Interviewer: What is the target, and where does the binder sit?

Designer: The target is the bacterial damage-inducible protein CinA. The site is a largely helical patch and a neighboring loop, mixing nonpolar side chains with acidic ones. Every structure and binding outcome here is a computed prediction, not a measurement.

Interviewer: The target sequence is: MTASADVLQSARLKGLRLATAESCTGGMISAALTAVAGSSDVFDRGFVTYSNAAKADMLGVLPETLAEYGAVSEPVAREMAEGALAHSLANLAVSVTGIAGPGGSEFKPEGRVCFGLARRGAATRVETVEFGAIGRDAVRQATVNHALRLLGAALR

The starting design, a 94-residue minibinder, is: GRAEDILLAARAFFKFAFKNRKNEKAVRALGRLLIGKKAADKFADMFFSDDPDQDSMQFQFKFLKKAFKENKGFNLKKSKALFEAAAEKQRRLQ

In silico complex, binder last:
């Protein structure tokens, strides 16, 4: 049984709909969820907001939050997840924004990924994971795996 | 205090610049009143460049905070009045 199948089954049993807000993963979380047959019962939509302008335009991330904290930050991850709820039919949304590499940025090291988990009626949770300089593909895949774990935990 | 006022002004100007990103002239004009011609034009050169670096907004904002801090004439009340006048002008043009 895949992690995606478990997440979808748990959401279905709870009558919850899901959305994703992705940056560094480029749509890989949405792809993992939609690869499971019957996912349309539960998965509402994914947002791929690779640029800062897209985060603002599609998800309502505040330009000043992006400017103050940068895209790879817990405040931006929070606004991305909350934006995914606000612009969808979902009850639960996960967001990811991070540096997959190669290399880091002046402000953030390679392999840092910030996550948001927003649920209607609850305070949005945020966290930062340091995957390290394990390579671009490995950071992206580790981010997908962690996002699915966050969704699964929220659904228990 | 003055640090909080600088942050508020920098946030407000960045928001104005983003909202009016199709009107470089308006952004330069307001910036010149807020932080002087040299600093405003340097900010605008960075803000309107085609650089896709994900950290570009953070660099631009750091520069902007420094420009407000170094502006000896900075006053939050005067800055708010300038923001309001600039915003009104943009509404009339739309």
């Amino acid at each position: 049984m895949t992690a995606s199948a478990d997440v979808l089954q748990s959401a279905r049993l709870k009558g919850l709909r899901l959305a994703t807000a992705e940056s560094c993963t480029g749509g890989m979380i949405s792809a993992a969820l939609t690869a499971v047959a019957g996912s349309s019962d539960v998965f509402d939509r994914g947002f791929v907001t690779y640029s800062n302008a897209a985060k603002a335009d599609m998800l309502g991330v505040l330009p000043e939050t992006l400017a103050e904290y940068g895209a790879v930050s817990e405040p931006v991850a929070r606004e991305m997840a909350e934006g995914a709820l606000a612009h969808s039919l979902a009850n639960l949304a996960v967001s990811v924004t991070g540096i997959a590499g190669p290399g880091g940025s002046e402000f953030k090291p390679e392999g840092r990924v910030c996550f948001g988990l927003a649920r209607r009626g609850a305070a949005t949770r945020v966290e930062t994971v340091e995957f390290g300089a394990i390579g671009r593909d490995a950071v992206r895949q580790a981010t997908v795996n962690h996002a699915l774990r966050l969704l699964g935990a929220a659904l228990r | 205090g003055r640090a909080e006022d600088i942050l508020l002004a920098a946030r407000a100007f960045f928001k104005f610049a983003f909202k009016n990103r199709k009107n470089e002239k308006a952004v330069r004009a307001l910036g010149r009143l807020l932080i002087g011609k040299k600093a405003a034009d340097k900010f605008a050169d960075m803000f309107f460049s085609d650089d896709p670096d994900q950290d570009s907004m953070q660099f631009q904002f750091k520069f902007l905070k420094k420009a407000f801090k170094e502006n000896k004439g900075f006053n939050l009340k005067k800055s708010k009045a300038l923001f309001e006048a600039a915003a009104e002008k943009q509404r009339r043009l739309q």

How do they meet?

Designer: The binder's first helix lies along target residues from Ala53 to Glu68. Its fourth helix covers adjoining surface and reaches the target loop carrying Ser105, Glu106 and Phe107. Each mutant is compared with the parent, meaning the best design so far.

Interviewer: What does L7Y/F61V do?

Designer: Binder Leu7, in the first helix, grazes target Glu68, while Phe61, in the fourth, rests on target Ala67 and Glu68. The mutant is computed to be strongly unfavorable. No reliable bound arrangement emerges. Valine may be too short to replace the ring, or tyrosine too bulky, but their effects cannot be separated.

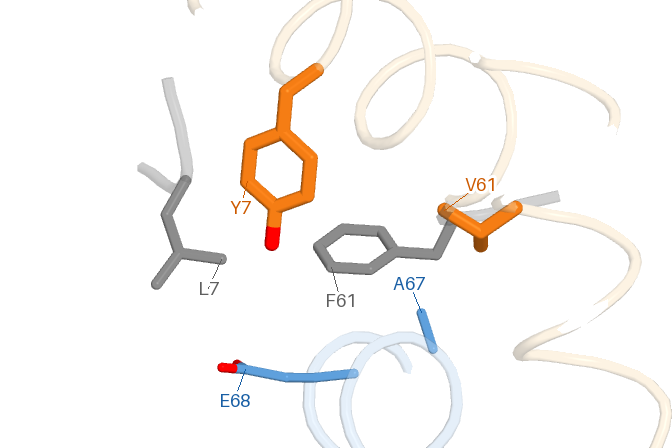
Close-up of F61V and L7Y with target Ala67 and Glu68, showing old side chains in gray, new ones in orange and target residues in blue. Only one of the repeated predictions is pictured each time, with dashes for its possible hydrogen bonds; only those that persist from model to model count as bonds in the text.

Interviewer: And R11T/R21N?

Designer: Binder Arg11 lies against target Glu64 and forms a salt bridge with Glu68. Binder Arg21, in a loop, pairs with target Asp57. Replacing both is computed to be very unfavorable, and the binder's placement becomes uncertain. Short, neutral side chains presumably cannot stand in for these charge pairs.

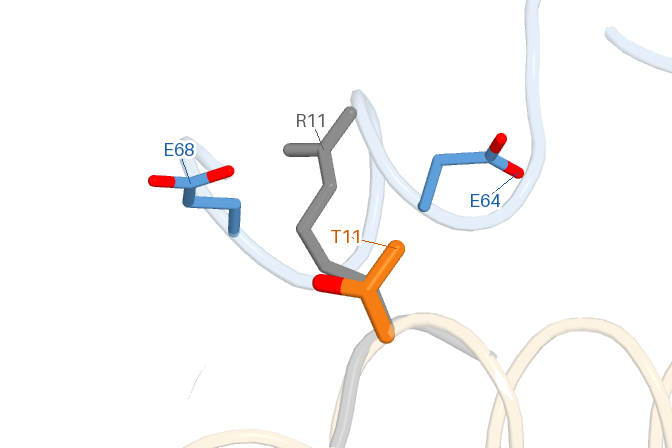
R11T beside target Glu64 and Glu68, with the mutant laid onto the parent's pose.

Interviewer: What about K15R?

Designer: Lys15, in the binder's first helix, only brushes target Glu64. This substitution is computed to be strongly favorable, and the mutant becomes the parent. Arg15 settles against Glu64 and forms a salt bridge with it, although binder Gln58 loses its hydrogen bond to the backbone of target Tyr69. Arginine's longer reach and broad charged end probably suit that glutamate better.

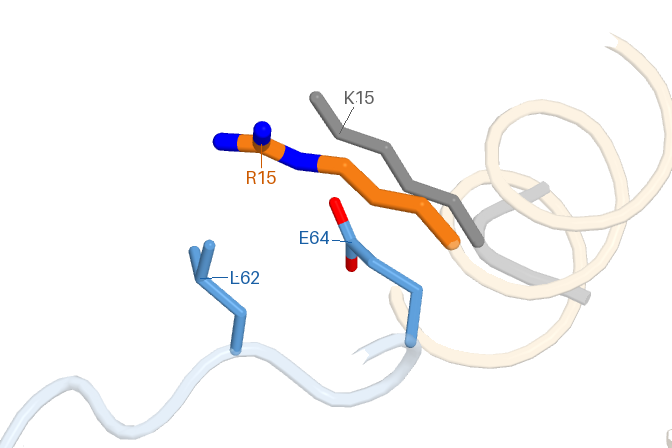
K15R with target Leu62 and Glu64.

Interviewer: How does Q58I/F61N fare?

Designer: In the binder's fourth helix, Gln58 touches target Tyr69, Gly70 and Phe107, and Phe61 covers target Ala67 and Glu68. The computed effect is heavily unfavorable. Isoleucine keeps the glutamine's neighbors, but asparagine reaches only Ala67, and Glu68 trades its salt bridge with binder Arg11 for one with binder Lys65. Losing the ring is a plausible cause, though it is not isolated here.

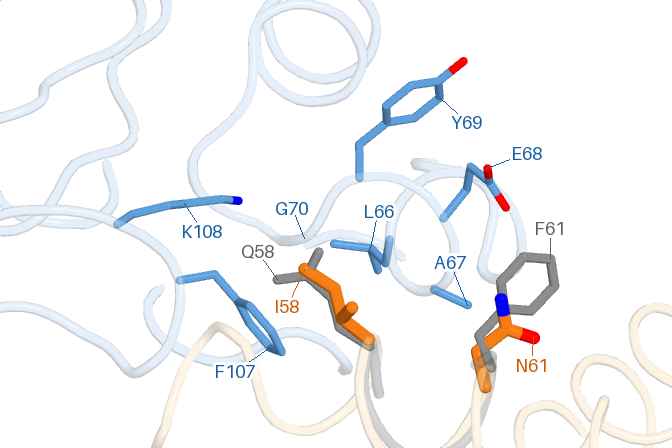
Q58I and F61N with target residues Leu66 through Gly70, Phe107 and Lys108.

Interviewer: What happens with F61Y?

Designer: It adds a hydroxyl to the binder ring lying on target Ala67 and Glu68. That is computed to be strongly unfavorable. Tyrosine touches the same residues, but binder Arg15, Gln58 and Phe59 lose packing against target Glu64, Tyr69 and Glu106, respectively. The hydroxyl may be hard to accommodate without loosening the wider interface.

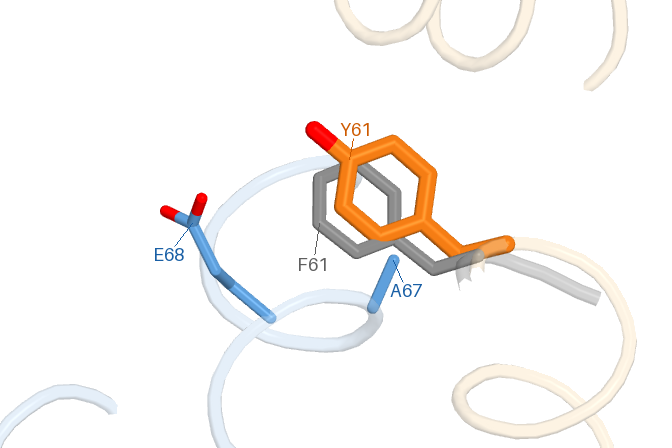
F61Y with target Ala67 and Glu68.

Interviewer: And R11V/D55L?

Designer: Binder Arg11 spans target Glu64 and Glu68. Binder Asp55, in the fourth helix, hydrogen-bonds to target Ser105 and the Glu106 backbone, and touches Phe107. Together the substitutions are computed to be very unfavorable. The binder shifts, with valine just skimming Glu64 and leucine skimming Phe107. Both helices lose polar contacts that probably help position them.

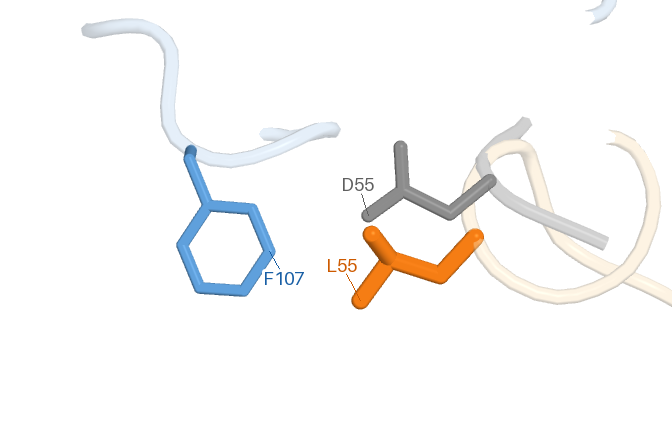
D55L near target Phe107, with the parent laid onto the new pose.

Interviewer: What about L7Y/Q54Y?

Designer: Binder Leu7 lightly touches target Glu68, and the binder's loop residue Gln54 grazes target Asn52, Val72 and Ile99. This pair is computed to be sharply unfavorable. There is no dependable complex to inspect, though one or both positions may lack room for a large ring.

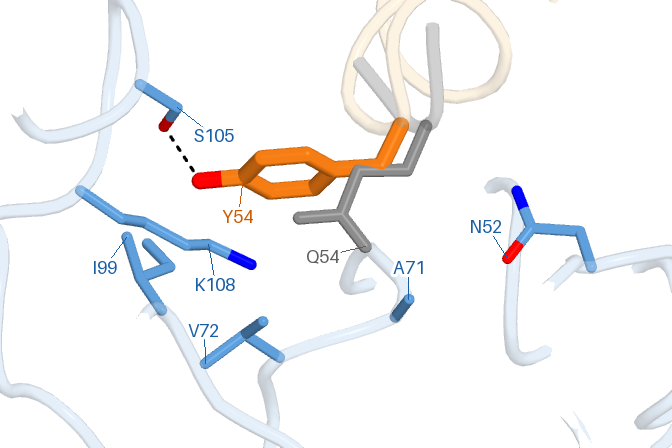
Q54Y with nearby target residues, including Asn52, Val72 and Ile99.

Interviewer: What does D55L do alone?

Designer: It replaces the binder aspartate bonded to target Ser105 and the Glu106 backbone. By itself, it is computed to be strongly unfavorable. Leucine still meets target Phe107 but cannot make those hydrogen bonds, and binder Gln58 and Phe59 lose some packing. This suggests the target loop needs a polar partner, with nonpolar contact being insufficient.

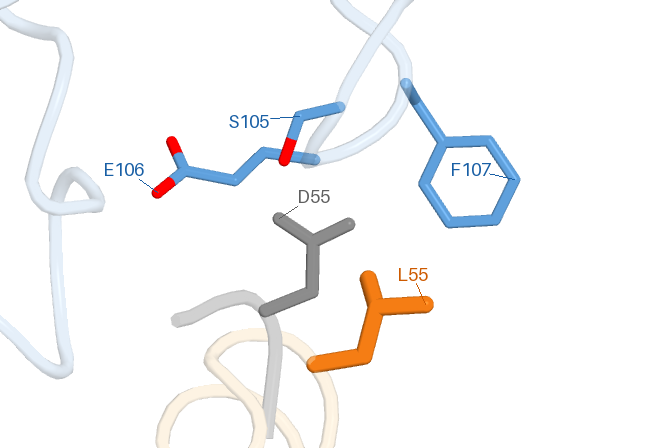
D55L with target Ser105, Glu106 and Phe107.

Interviewer: How about M57L?

Designer: Met57, in the binder's fourth helix, sits against target Asn52 and Ala67. Leucine there is computed to be highly unfavorable. It touches the same residues, so the contacts do not explain the result. Methionine's flexible, unbranched chain may simply fit better.

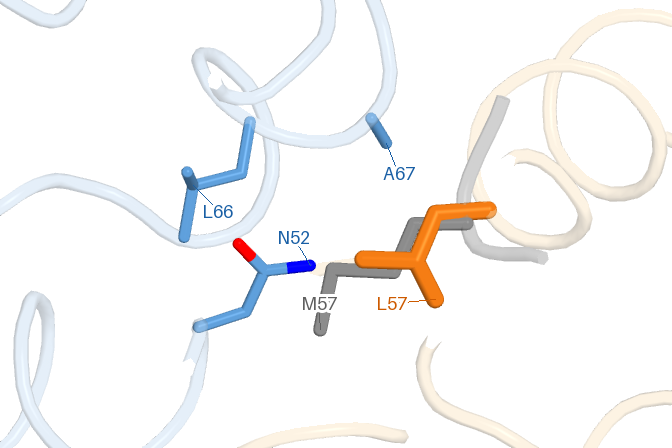
M57L with target Asn52, Leu66 and Ala67.

Interviewer: What comes of F14L/D55P?

Designer: Phe14, in the binder's first helix, covers target Pro63 and Ala67, while binder Asp55 holds the target loop. The combination is computed to be very unfavorable. Leucine retains only Pro63, and proline makes no lasting contact with the target. Reduced nonpolar coverage and the missing hydrogen bonds could both contribute.

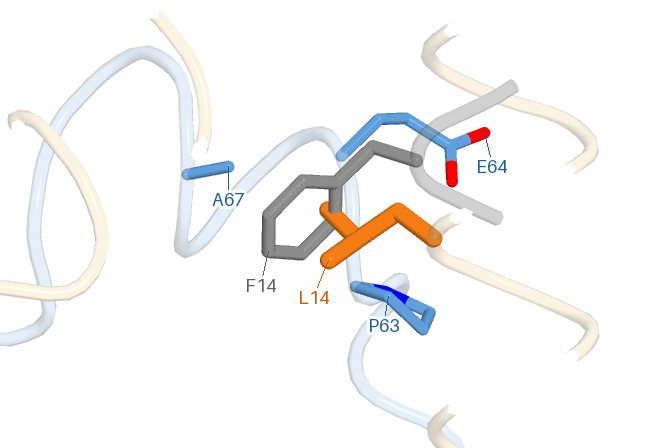
F14L with target Pro63, Glu64 and Ala67.

Interviewer: And R11A/D55P?

Designer: Binder Arg11 pairs with target Glu68, and binder Asp55 bonds to target Ser105 and Glu106. This mutant is computed to be unfavorable by a wide margin. The binder moves, with alanine touching target Glu64 and proline finding no steady partner. Binder Lys65 picks up a salt bridge with Glu68, apparently too little to offset the losses.

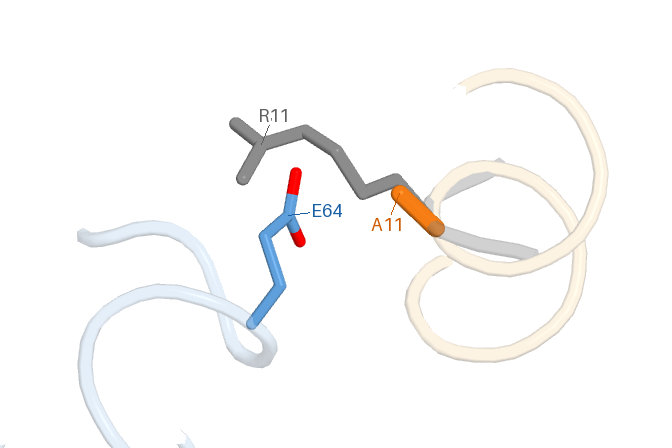
R11A near target Glu64, with the parent laid onto the new pose.

Interviewer: What about F18M/M57V?

Designer: Phe18, in the binder's first helix, lies over target Ala53, Ala56 and Pro63, and binder Met57 meets target Asn52 and Ala67. The result is computed to be strongly unfavorable, with no well-defined placement on the target. Removing the ring and shortening the methionine may leave gaps, and valine also suits helices poorly.

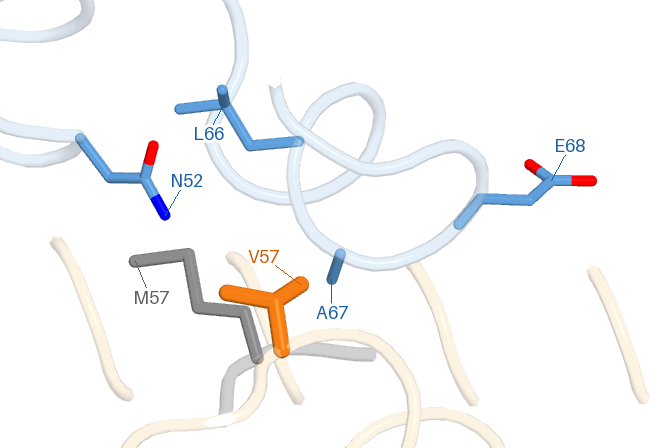
M57V near target Asn52, Leu66, Ala67 and Glu68, with the mutant laid onto the parent's pose.

Interviewer: How does F14Y/F59K fare?

Designer: Binder Phe14 rests on target Pro63 and Ala67, and Phe59, in the fourth helix, on target Glu106 and Phe107. The pair is computed to be favorable and joins K15R in the parent. Tyrosine keeps the old ring's contacts, while lysine forms a salt bridge with Glu106 and still lies along Phe107. That charge pairing is a likely contributor, but neither substitution appears alone.

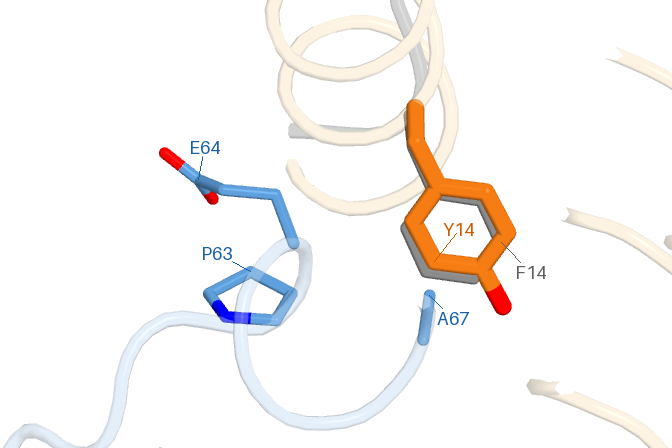
F14Y with target Pro63, Glu64 and Ala67.

Interviewer: What does Q54Y/Q58M do?

Designer: In this parent, binder Gln54 touches target Ser105. Binder Gln58 again hydrogen-bonds to the target's Tyr69 backbone, and nestles against Tyr69, Gly70 and Phe107. Changing both is computed to be very unfavorable. No convincing complex results. Methionine cannot donate that hydrogen bond, and tyrosine may crowd the site.

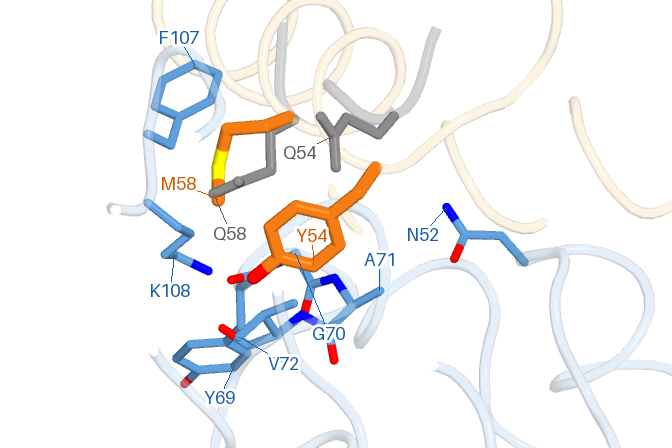
Q58M and Q54Y near target Asn52, Tyr69, Gly70 and Phe107, with the mutant laid onto the parent's pose.

Interviewer: And D45A/L76F?

Designer: Asp45 and Leu76, in the binder's third and fifth helices, have no consistent contact with the target. The mutant is computed to be about neutral, so the parent stays. The new side chains also remain off the interface, which probably explains why little changes.

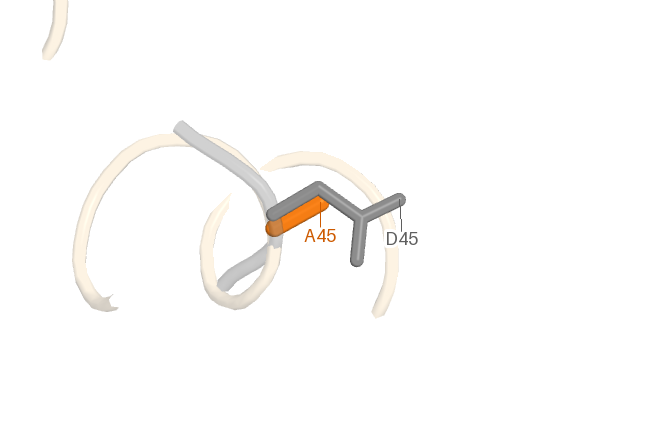
D45A, with no target residue close enough to be drawn.

Interviewer: What about F18W/F83I?

Designer: Binder Phe18 now touches target Ala56 and Pro63 but no longer Ala53, while Phe83, in the binder's fifth helix, has no steady target partner. These substitutions are computed to be favorable, and both pass into the parent. Tryptophan spans Ala53, Ala56 and Pro63, and isoleucine stays off the interface. The larger ring probably covers this nonpolar patch better, though F83I could act through the binder's fold.

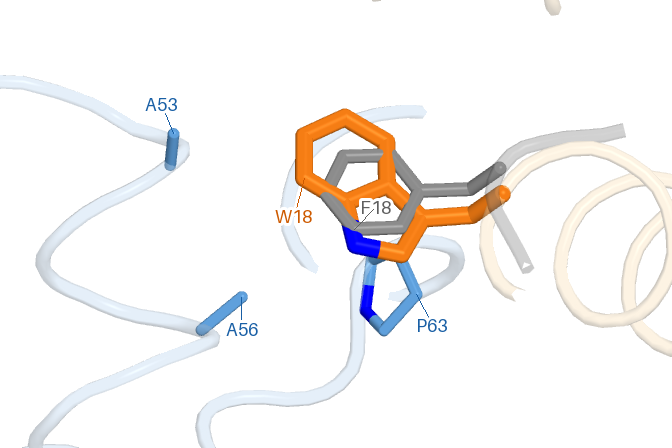
F18W with target Ala53, Ala56 and Pro63.

Interviewer: What happens with D55E/Q58N?

Designer: Binder Asp55 bonds to target Ser105 and the Glu106 backbone, and binder Gln58 to the target's Tyr69 backbone. The computed outcome is strongly unfavorable. Glutamate has no stable contact, asparagine bonds to the backbone of target Ala67 instead, and binder Lys59 loses its hold on Glu106 and Phe107. Both substitutions keep their functional groups, so side-chain length seems to matter at one or both positions.

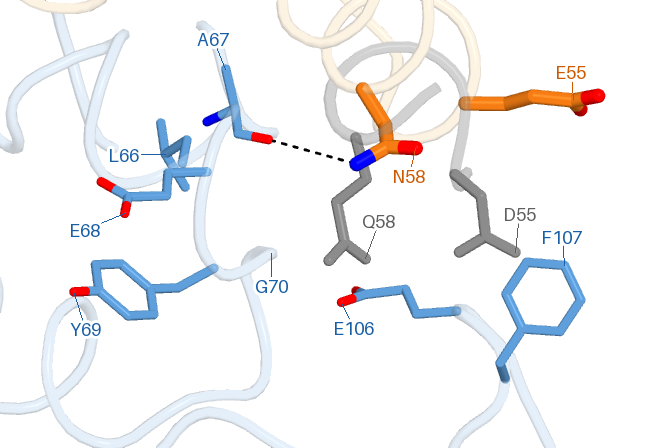
Q58N and D55E with target residues Leu66 through Gly70, Glu106 and Phe107.

Interviewer: And L7K/R11V?

Designer: Binder Leu7 now leans on target Glu68. Binder Arg11 pairs with that glutamate, touches target Glu64 and hydrogen-bonds to target Thr65. This mutant is computed to be highly unfavorable. Lysine makes its own salt bridge with Glu68, while valine keeps only the Glu64 contact. Moving the charge along the helix apparently does not replace everything arginine does.

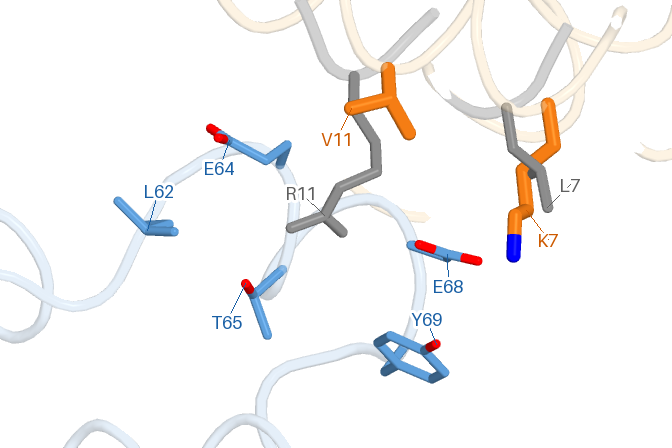
R11V and L7K with nearby target residues, including Glu64, Thr65 and Glu68.

Interviewer: Which design is best overall?

Designer: The one carrying F14Y/K15R/F18W/F59K/F83I. It is computed to be far more favorable than the start, with a confidently predicted interface.

Its sequence is: GRAEDILLAARAFYRFAWKNRKNEKAVRALGRLLIGKKAADKFADMFFSDDPDQDSMQKQFKFLKKAFKENKGFNLKKSKALIEAAAEKQRRLQ

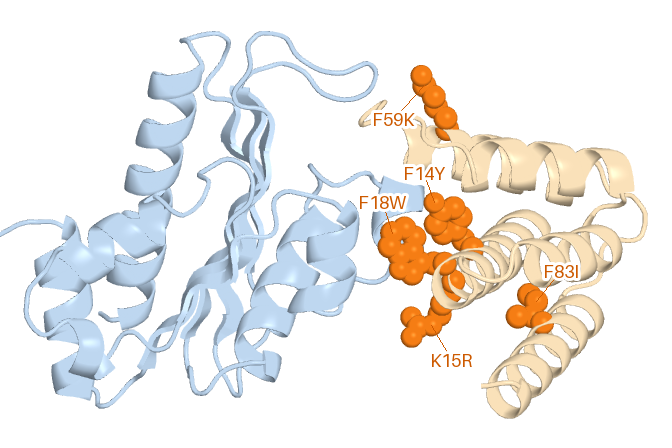
The whole final complex, with the target in pale blue, the binder in pale orange and side chains that differ from the start as orange spheres.

Interviewer: So what does this target want from a binder?

Designer: The predictions favor long, positive side chains facing its acids. Binder Arg11, Arg15, Arg21 and Lys59 pair with target Glu68, Glu64, Asp57 and Glu106, respectively, with the clearest evidence for Arg15.

They also favor aromatic cover for the nonpolar patches: binder Trp18 over target Ala53, Ala56 and Pro63, binder Tyr14 over target Pro63 and Ala67, and binder Phe61 over target Ala67 and Glu68, with the binder's flexible Met57 alongside. Polar groups of suitable length complete the fit, with binder Asp55 bonding to the target's Ser105 loop and binder Gln58 to its Tyr69 backbone.

In the binder, the predictions argue most directly against leucine at 55 or 57 and tyrosine at 61. Paired substitutions also caution against shortening Arg11, shrinking the interface rings, replacing Gln58, or placing tyrosine at 7 or 54.